A minibinder against an SMI1/KNR4 family protein

The starting design was a 73-residue minibinder that laid two helices against an SMI1/KNR4 family protein from Pseudomonadota. All structures were modelled, and all effects on binding were predicted from those models rather than measured.

Target sequence: MLAVPFAFGSSRPSRQTLGIMEETLRCITEQPHIVEILANSFGIEFSRPCDVHLWFRVQAEEKFSPFAGDGAGGVFLFGNASGLILYVTSEGQAGVVAASLTEFLQLVIAYPSWPDLLKFSGGGRLDEMERSASYIKQEGADDIANIEASRSTVVEGLSLPPALSPVSALHHAVAVLGQGVAVLAPDGWVCEGLFGSFVVENNRMWSTA

Starting design: RWRDRRRLREIIFKYMKERYRDNPGGREWREETRDLMDYAAQVWVDLEYLFDGDYTDEEIFNEVYDLFEEYRR

The predicted pose of the binder on its target:
């Protein structure tokens, strides 16, 4: 949304893109209550220092800097020129998940289990991701009070604008915005993409027993 | 219940990291960890009882890994 208008592919850092990224990060890190909620309720850990040893290399026309983790060995990085949000899992998958930190936060707030949208995408089909999103919403209904309070606190604390289409934005980021970014393991192996092959229909993950 | 699935991912990462501490980031570690996480996602309904009791992280991992071993044979 707000990040979509920013130019990509420039070898010179955009002051506007860097300024917005730096401002958003500072807004988060200066509010310890928001940092705790993002970690505990949404699984995004901003409190980790950037001196963590990365097991991988990013091959792209710009530098990517780590800024958060997922608690399971995954790393989130931002493009120093573009503000693109790159996600690298501990198990060797990688891809761009958002055009900006704001867009990423909008996704996470709307769909805390957003990685399932990718795992159950039928190989990267938007229509399957939308089906997955529908099932995820139904599953989360029983815990509405706790998650809604956390969402409201983050939205208000960060002045986060509403997202129009977080699922569509995620699909676009993984399928399109990540072109030109490769992530390599120490042995030279290229990490696989983030789209998984599972579908929702007849999958036991979504069945109520 | 998505919080429990996230916790399961964290548990899998923790114990697979220990299991492969001599070759961190290697192909075998990445492939088995991914397969285990995919397995756990596929059979989640059969695993969710592990999060309703007083099971430790280690007990959860051991049970899930044992089932995974049985599955892939």

On the binder's first helix, Arg5 formed salt bridges with target Asp116 and Glu139, Arg9 paired with target Asp70 and Glu91, and Phe13 lay over target Ala72, Gly73 and Ser90. The second helix ran from target Trp55 and Trp189, past target Lys119 and Phe198, to target Arg204 and Met205. Each trial edited the baseline, the best design up to that point. Residues belong to the binder unless marked as the target's.

Trial 1. The Arg9Trp variant was expected to bind far more weakly than the baseline. Arginine had bridged target Asp70 and Glu91, whereas with tryptophan the binder could not be placed reliably. A bulky neutral ring probably suited this acidic site poorly, and the edit was dropped.

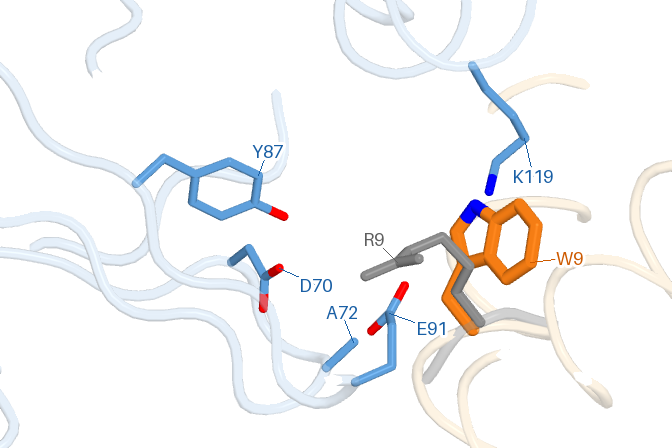
Arg9Trp near target Asp70, Tyr87 and Glu91, with the old side chain gray, the new one orange and target residues blue. Each close-up shows one of several predicted models, with close polar atoms joined by dashes; the discussion ignores those that don't recur across predictions.

Trial 2. Arg9Lys with Arg30Ile was flagged as probably indistinguishable from the baseline in predicted binding. Lys9 lost both salt bridges and only grazed target Ala72 and Glu91, though its charge may still have suited the site. On the second helix, Ile30 kept arginine's contacts with target Trp55, Glu91 and Trp189, suggesting that a hydrocarbon side chain could serve there. Neither edit was kept.

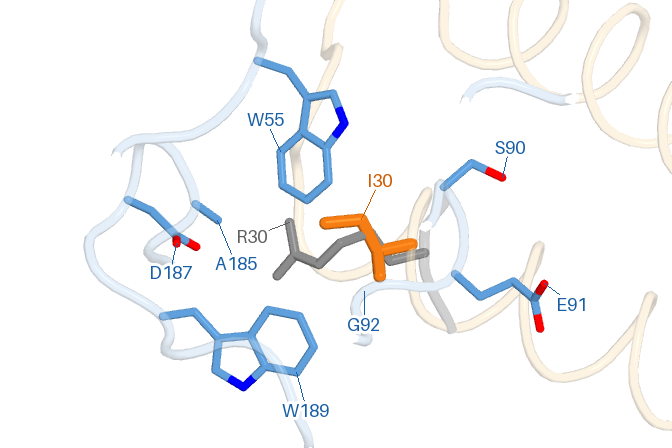
Arg30Ile beside target Trp55, Glu91 and Trp189.

Trial 3. When it came to Arg9Ala with Glu10Tyr, predicted binding got far worse. Ala9 could not reach target Asp70 or Glu91, while its neighbor at position 10 made only marginal contact before and after. Losing the positive charge was the likelier cause, although neither edit was tested alone. Both were discarded.

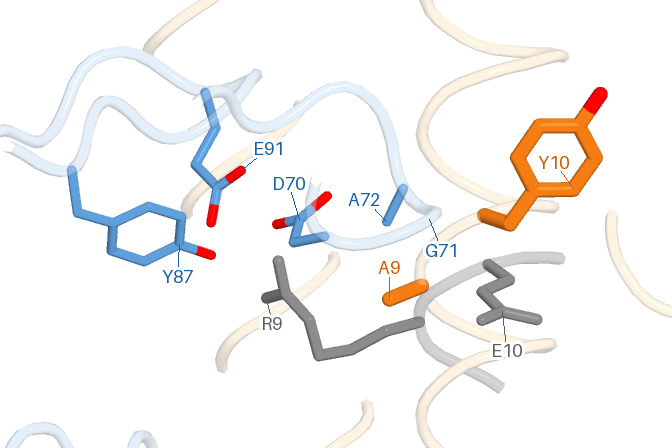
Arg9Ala and Glu10Tyr with target Asp70, Gly71, Ala72 and Glu91.

Trial 4. Incorporating Arg6Lys and Val45Pro was predicted to reduce affinity. On the first helix, Lys6 stayed against target Gly43 but lost arginine's hydrogen bond to the backbone of target Asn40. Pro45 touched target Arg204 as well as valine's partner, target Met205, but proline lacks a backbone NH and may have strained the second helix. Either edit could have been responsible, and the baseline stood.

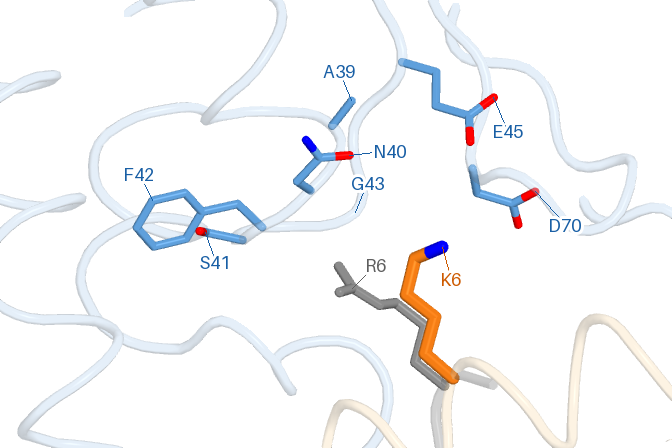
Arg6Lys alongside target Asn40, Ser41 and Gly43.

Trial 5. Arg6Ile with Phe13Gln seemed strongly unfavorable to modelled binding. Ile6 lost the hydrogen bond to target Asn40 and held no lasting contact. Gln13 still met target Ala72 and Gly73 but no longer reached target Ser90. The first helix had probably loosened at two points, and the pair was dropped.

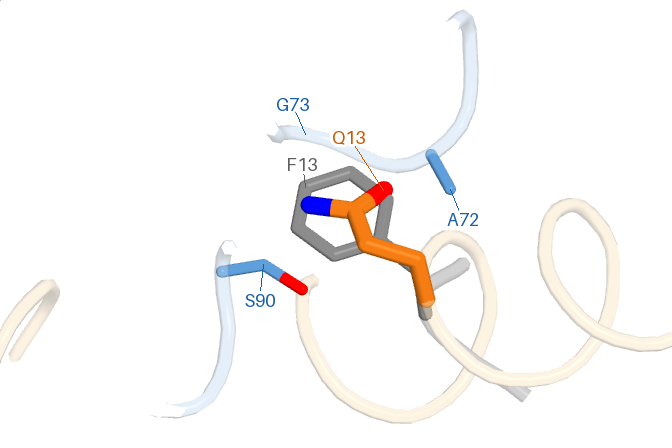
Phe13Gln against target Ala72, Gly73 and Ser90.

Trial 6. The Phe13Met variant was expected to bind more weakly than the baseline. Methionine retained target Ala72 and Ser90 but lost target Gly73, while Arg30 slipped off target Trp55 and Arg34 off target Glu91. A flat ring appeared to cover this patch of small residues better than a flexible chain, and Phe13 stayed.

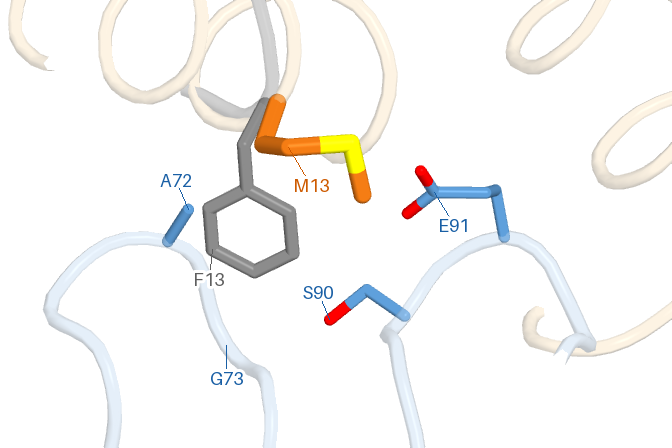
Phe13Met with target Ala72, Gly73, Ser90 and Glu91.

Trial 7. Arg30Glu with Val45Trp was flagged as probably looser than the baseline in the prediction. Glu30 left target Trp55 and Trp189 and put a negative charge beside target Glu91. Trp45 added contact with target Glu139 and a hydrogen bond to the backbone of target Met205, but Arg5 lost that methionine and Arg9 came near the like charge of target Lys119. The losses plausibly outweighed the gains, and neither edit was retained.

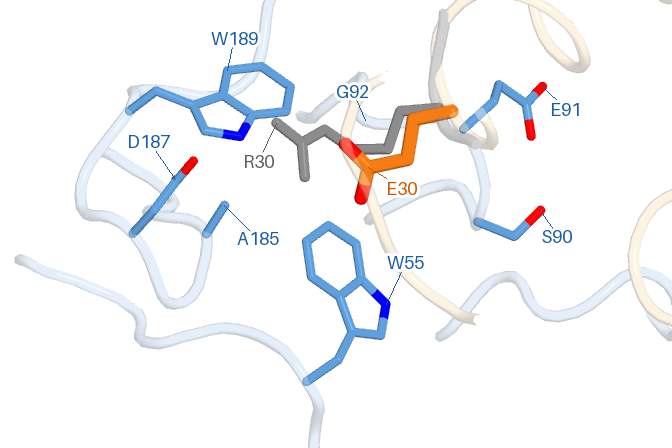
Arg30Glu among target Trp55, Glu91, Asp187 and Trp189.

Trial 8. With Asp38Thr, computed binding got worse. Threonine still rested on target Phe198 from the second helix but could not replace the salt bridge to target Lys119. No other contact changed, which pointed to the charge pair as the useful feature. Asp38 was kept.

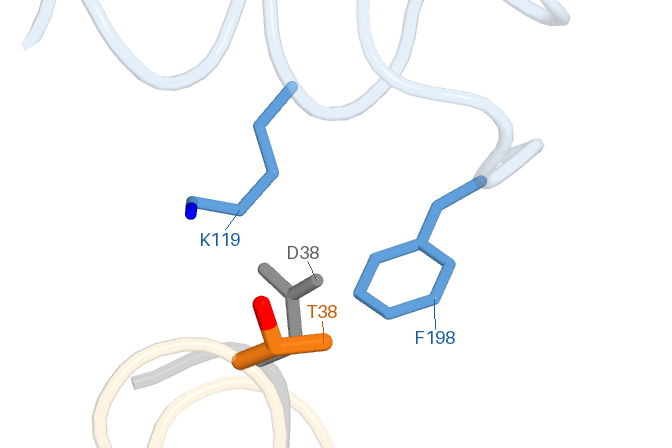
Asp38Thr next to target Lys119 and Phe198.

Trial 9. Incorporating Arg27Lys and Ala41Gly was predicted to reduce affinity sharply. Either side chain at position 27 only brushed target Asp187. Gly41 gave up alanine's packing against target Lys119, and Val45 lost target Met205. The missing methyl group and glycine's flexibility within the second helix offered the likelier explanation, though this was not isolated. The baseline was unchanged.

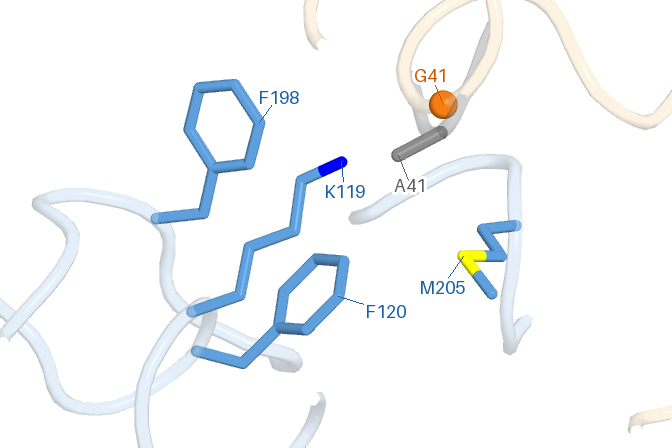
Ala41Gly near target Lys119, Phe120, Phe198 and Met205.

Trial 10. Ala41Asn, placed in the baseline, seemed unfavorable to predicted binding. Asparagine still touched target Lys119, but further along the helix Arg30 and Thr33 lost target Glu91, and Arg34 lost target Gln93. The larger polar side chain may have shifted the helix, and alanine stayed.

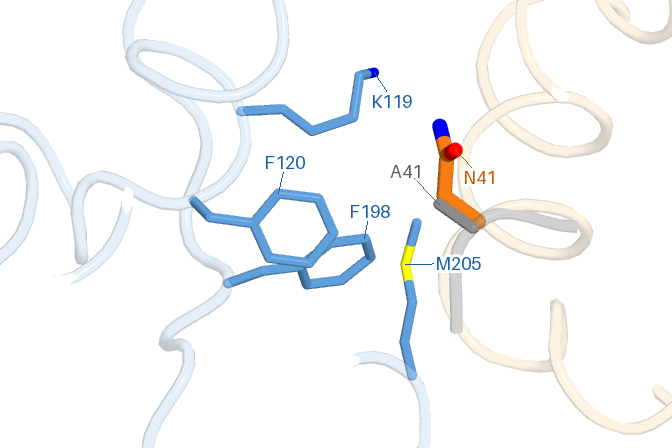
Ala41Asn with target Lys119, Phe120, Phe198 and Met205.

Trial 11. The Glu28Ala variant was expected to bind far more tightly, and it became the baseline. Neither residue at this second-helix position held a contact with the target. Elsewhere, Trp44 and Val45 gained backbone hydrogen bonds with target Arg204, and Val45 moved from target Met205 to target Trp206. Alanine may have steadied the helix or eased repulsion from the target's acidic residues, but local contacts did not explain the gain.

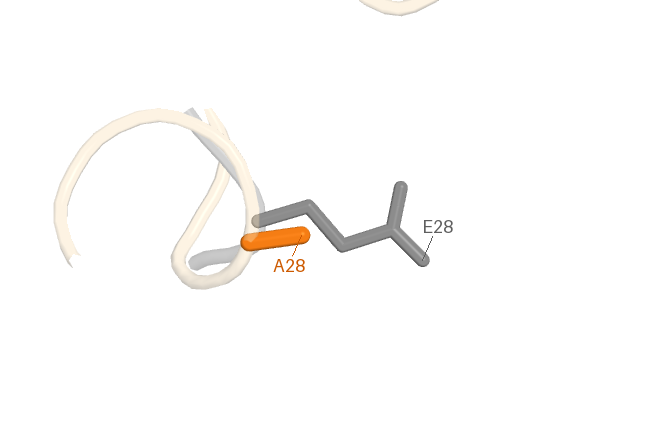
Glu28Ala, with no target residue close enough to be drawn.

Trial 12. Arg1Glu with Arg6Lys was flagged as probably looser than the new baseline in modelled binding. At the binder's N-terminus, Glu1 lost a salt bridge to target Glu139 and a hydrogen bond to the backbone of target Met205. Lys6 lost hydrogen bonds to the backbone of target Ala39 and Asn40, and the bonds from Trp44 and Val45 to target Arg204 also disappeared. Both arginines may have contributed, and both stayed.

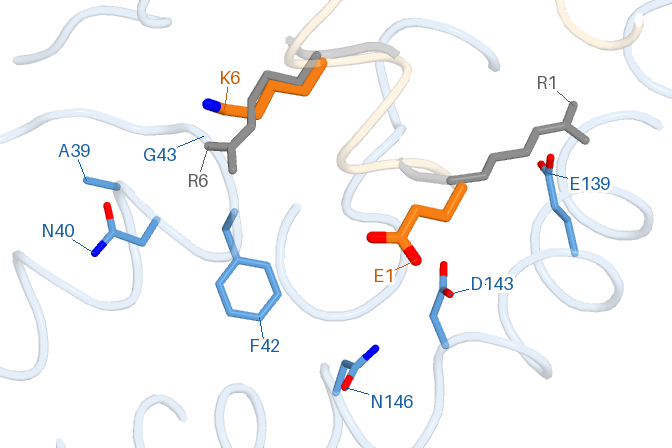
Arg1Glu and Arg6Lys with target Ala39, Asn40, Gly43, Glu139 and Asp143.

Trial 13. As for Gln42Leu, predicted binding stayed about where it was. Leucine lay against target Phe198 from the second helix as glutamine had, though the position lost its backbone hydrogen bond with target Arg204. The side-chain amide appeared dispensable, but the edit was not adopted in this trial.

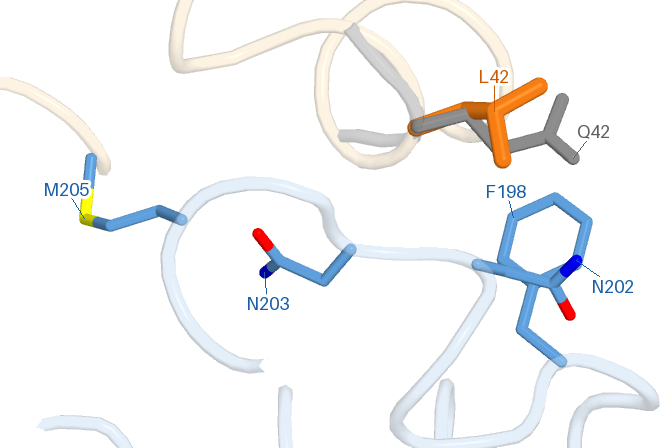
Gln42Leu beside target Phe198, Asn202 and Asn203.

Trial 14. Incorporating Phe13Tyr was predicted to leave affinity essentially unaltered. Tyrosine covered the same target Ala72, Gly73 and Ser90, consistent with a preference for an aromatic ring. Trp44 and Val45 lost their backbone bonds to target Arg204 at no evident cost, which cast doubt on those bonds as the source of the Glu28Ala gain. The baseline stood.

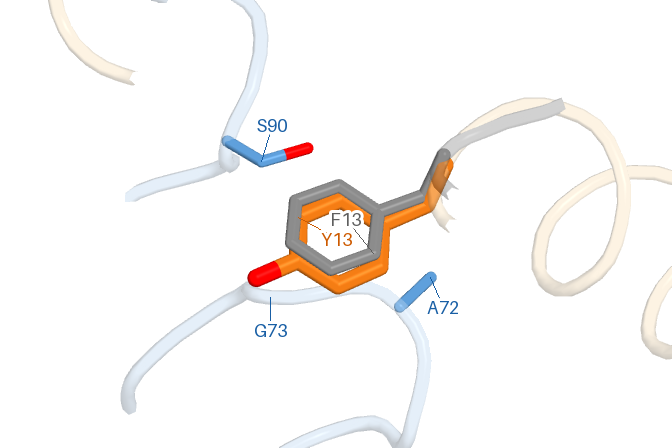
Phe13Tyr over target Ala72, Gly73 and Ser90.

Trial 15. Gly25Tyr with Gln42Leu seemed favorable to computed binding, and both were carried forward. Gly25, in the loop before the second helix, had made no stable contact, whereas tyrosine reached target Trp55 and Ser90. Leu42 kept target Phe198 and traded the backbone bond with target Arg204 for contact with target Asn203. Since Gln42Leu alone had been neutral on the same baseline, the new ring probably supplied the gain, though the two may have cooperated.

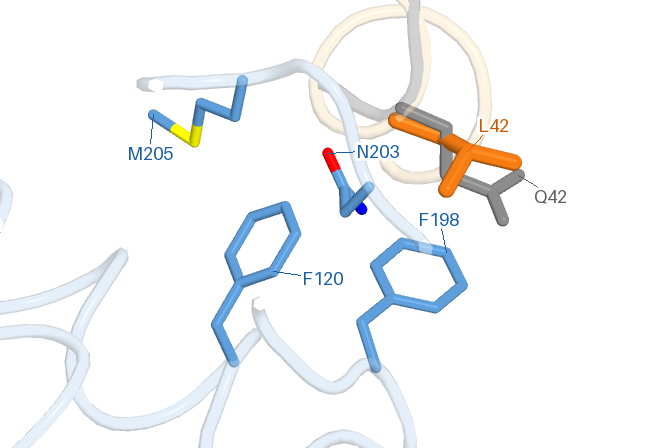
Gln42Leu among target Phe120, Phe198, Asn203 and Met205.

Trial 16. The variant with Trp2Leu and Leu67Ala was expected to bind about as tightly as the baseline. At the start of the first helix, Leu2 kept target Pro112, lost target Ser41 and Ile147, and gained a hydrogen bond from its backbone to target Asp143. Position 67, on the third helix, had no lasting target contact in either form. Neither large side chain appeared essential, and the edits were not kept.

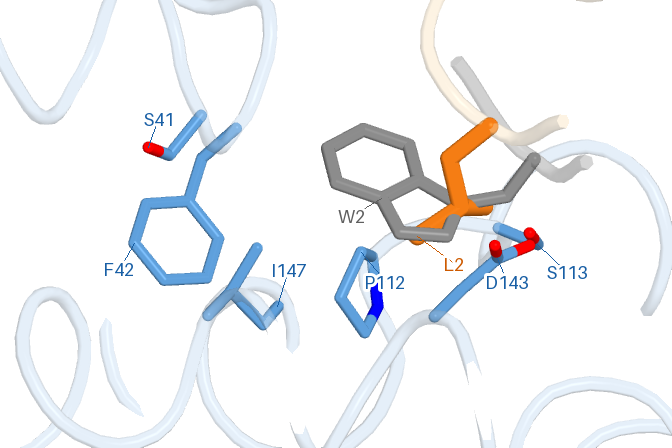
Trp2Leu near target Ser41, Pro112, Asp143 and Ile147.

The best design came from trial 15 and carried Gly25Tyr, Glu28Ala and Gln42Leu. Its interface was modelled with confidence, and it was predicted to bind far better than the starting design.

Final design: RWRDRRRLREIIFKYMKERYRDNPYGRAWREETRDLMDYAALVWVDLEYLFDGDYTDEEIFNEVYDLFEEYRR

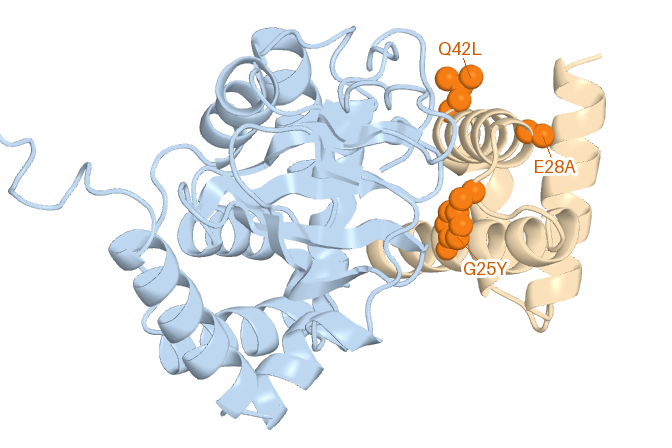
The final complex, with the target pale blue, the binder pale orange and the side chains that differ from the start as orange spheres.

On the first helix, the predictions favored a positive charge at position 9 facing target Asp70, and arginine at position 6 to bond with the backbone around target Asn40, although much of that evidence came from paired edits. They also favored phenylalanine or tyrosine at position 13 over target Ala72 and Gly73. On the second helix, they favored aspartate at position 38 for target Lys119, alanine at position 41, and probably a side chain with ample hydrocarbon, such as arginine or isoleucine, at position 30 against target Trp55 and Trp189. The predicted gains came from alanine at position 28, outside the contact surface, and most likely from tyrosine at position 25 reaching target Trp55, while positions 2 and 42 tolerated leucine.

The predictions disfavored uncharged residues at positions 9 and 38, flexible chains in place of the ring at 13, and glycine or asparagine at 41. Glutamate at 1 or 30 and proline or tryptophan at 45 appeared only in pairs predicted to bind more weakly, so they remained suspect without being individually at fault.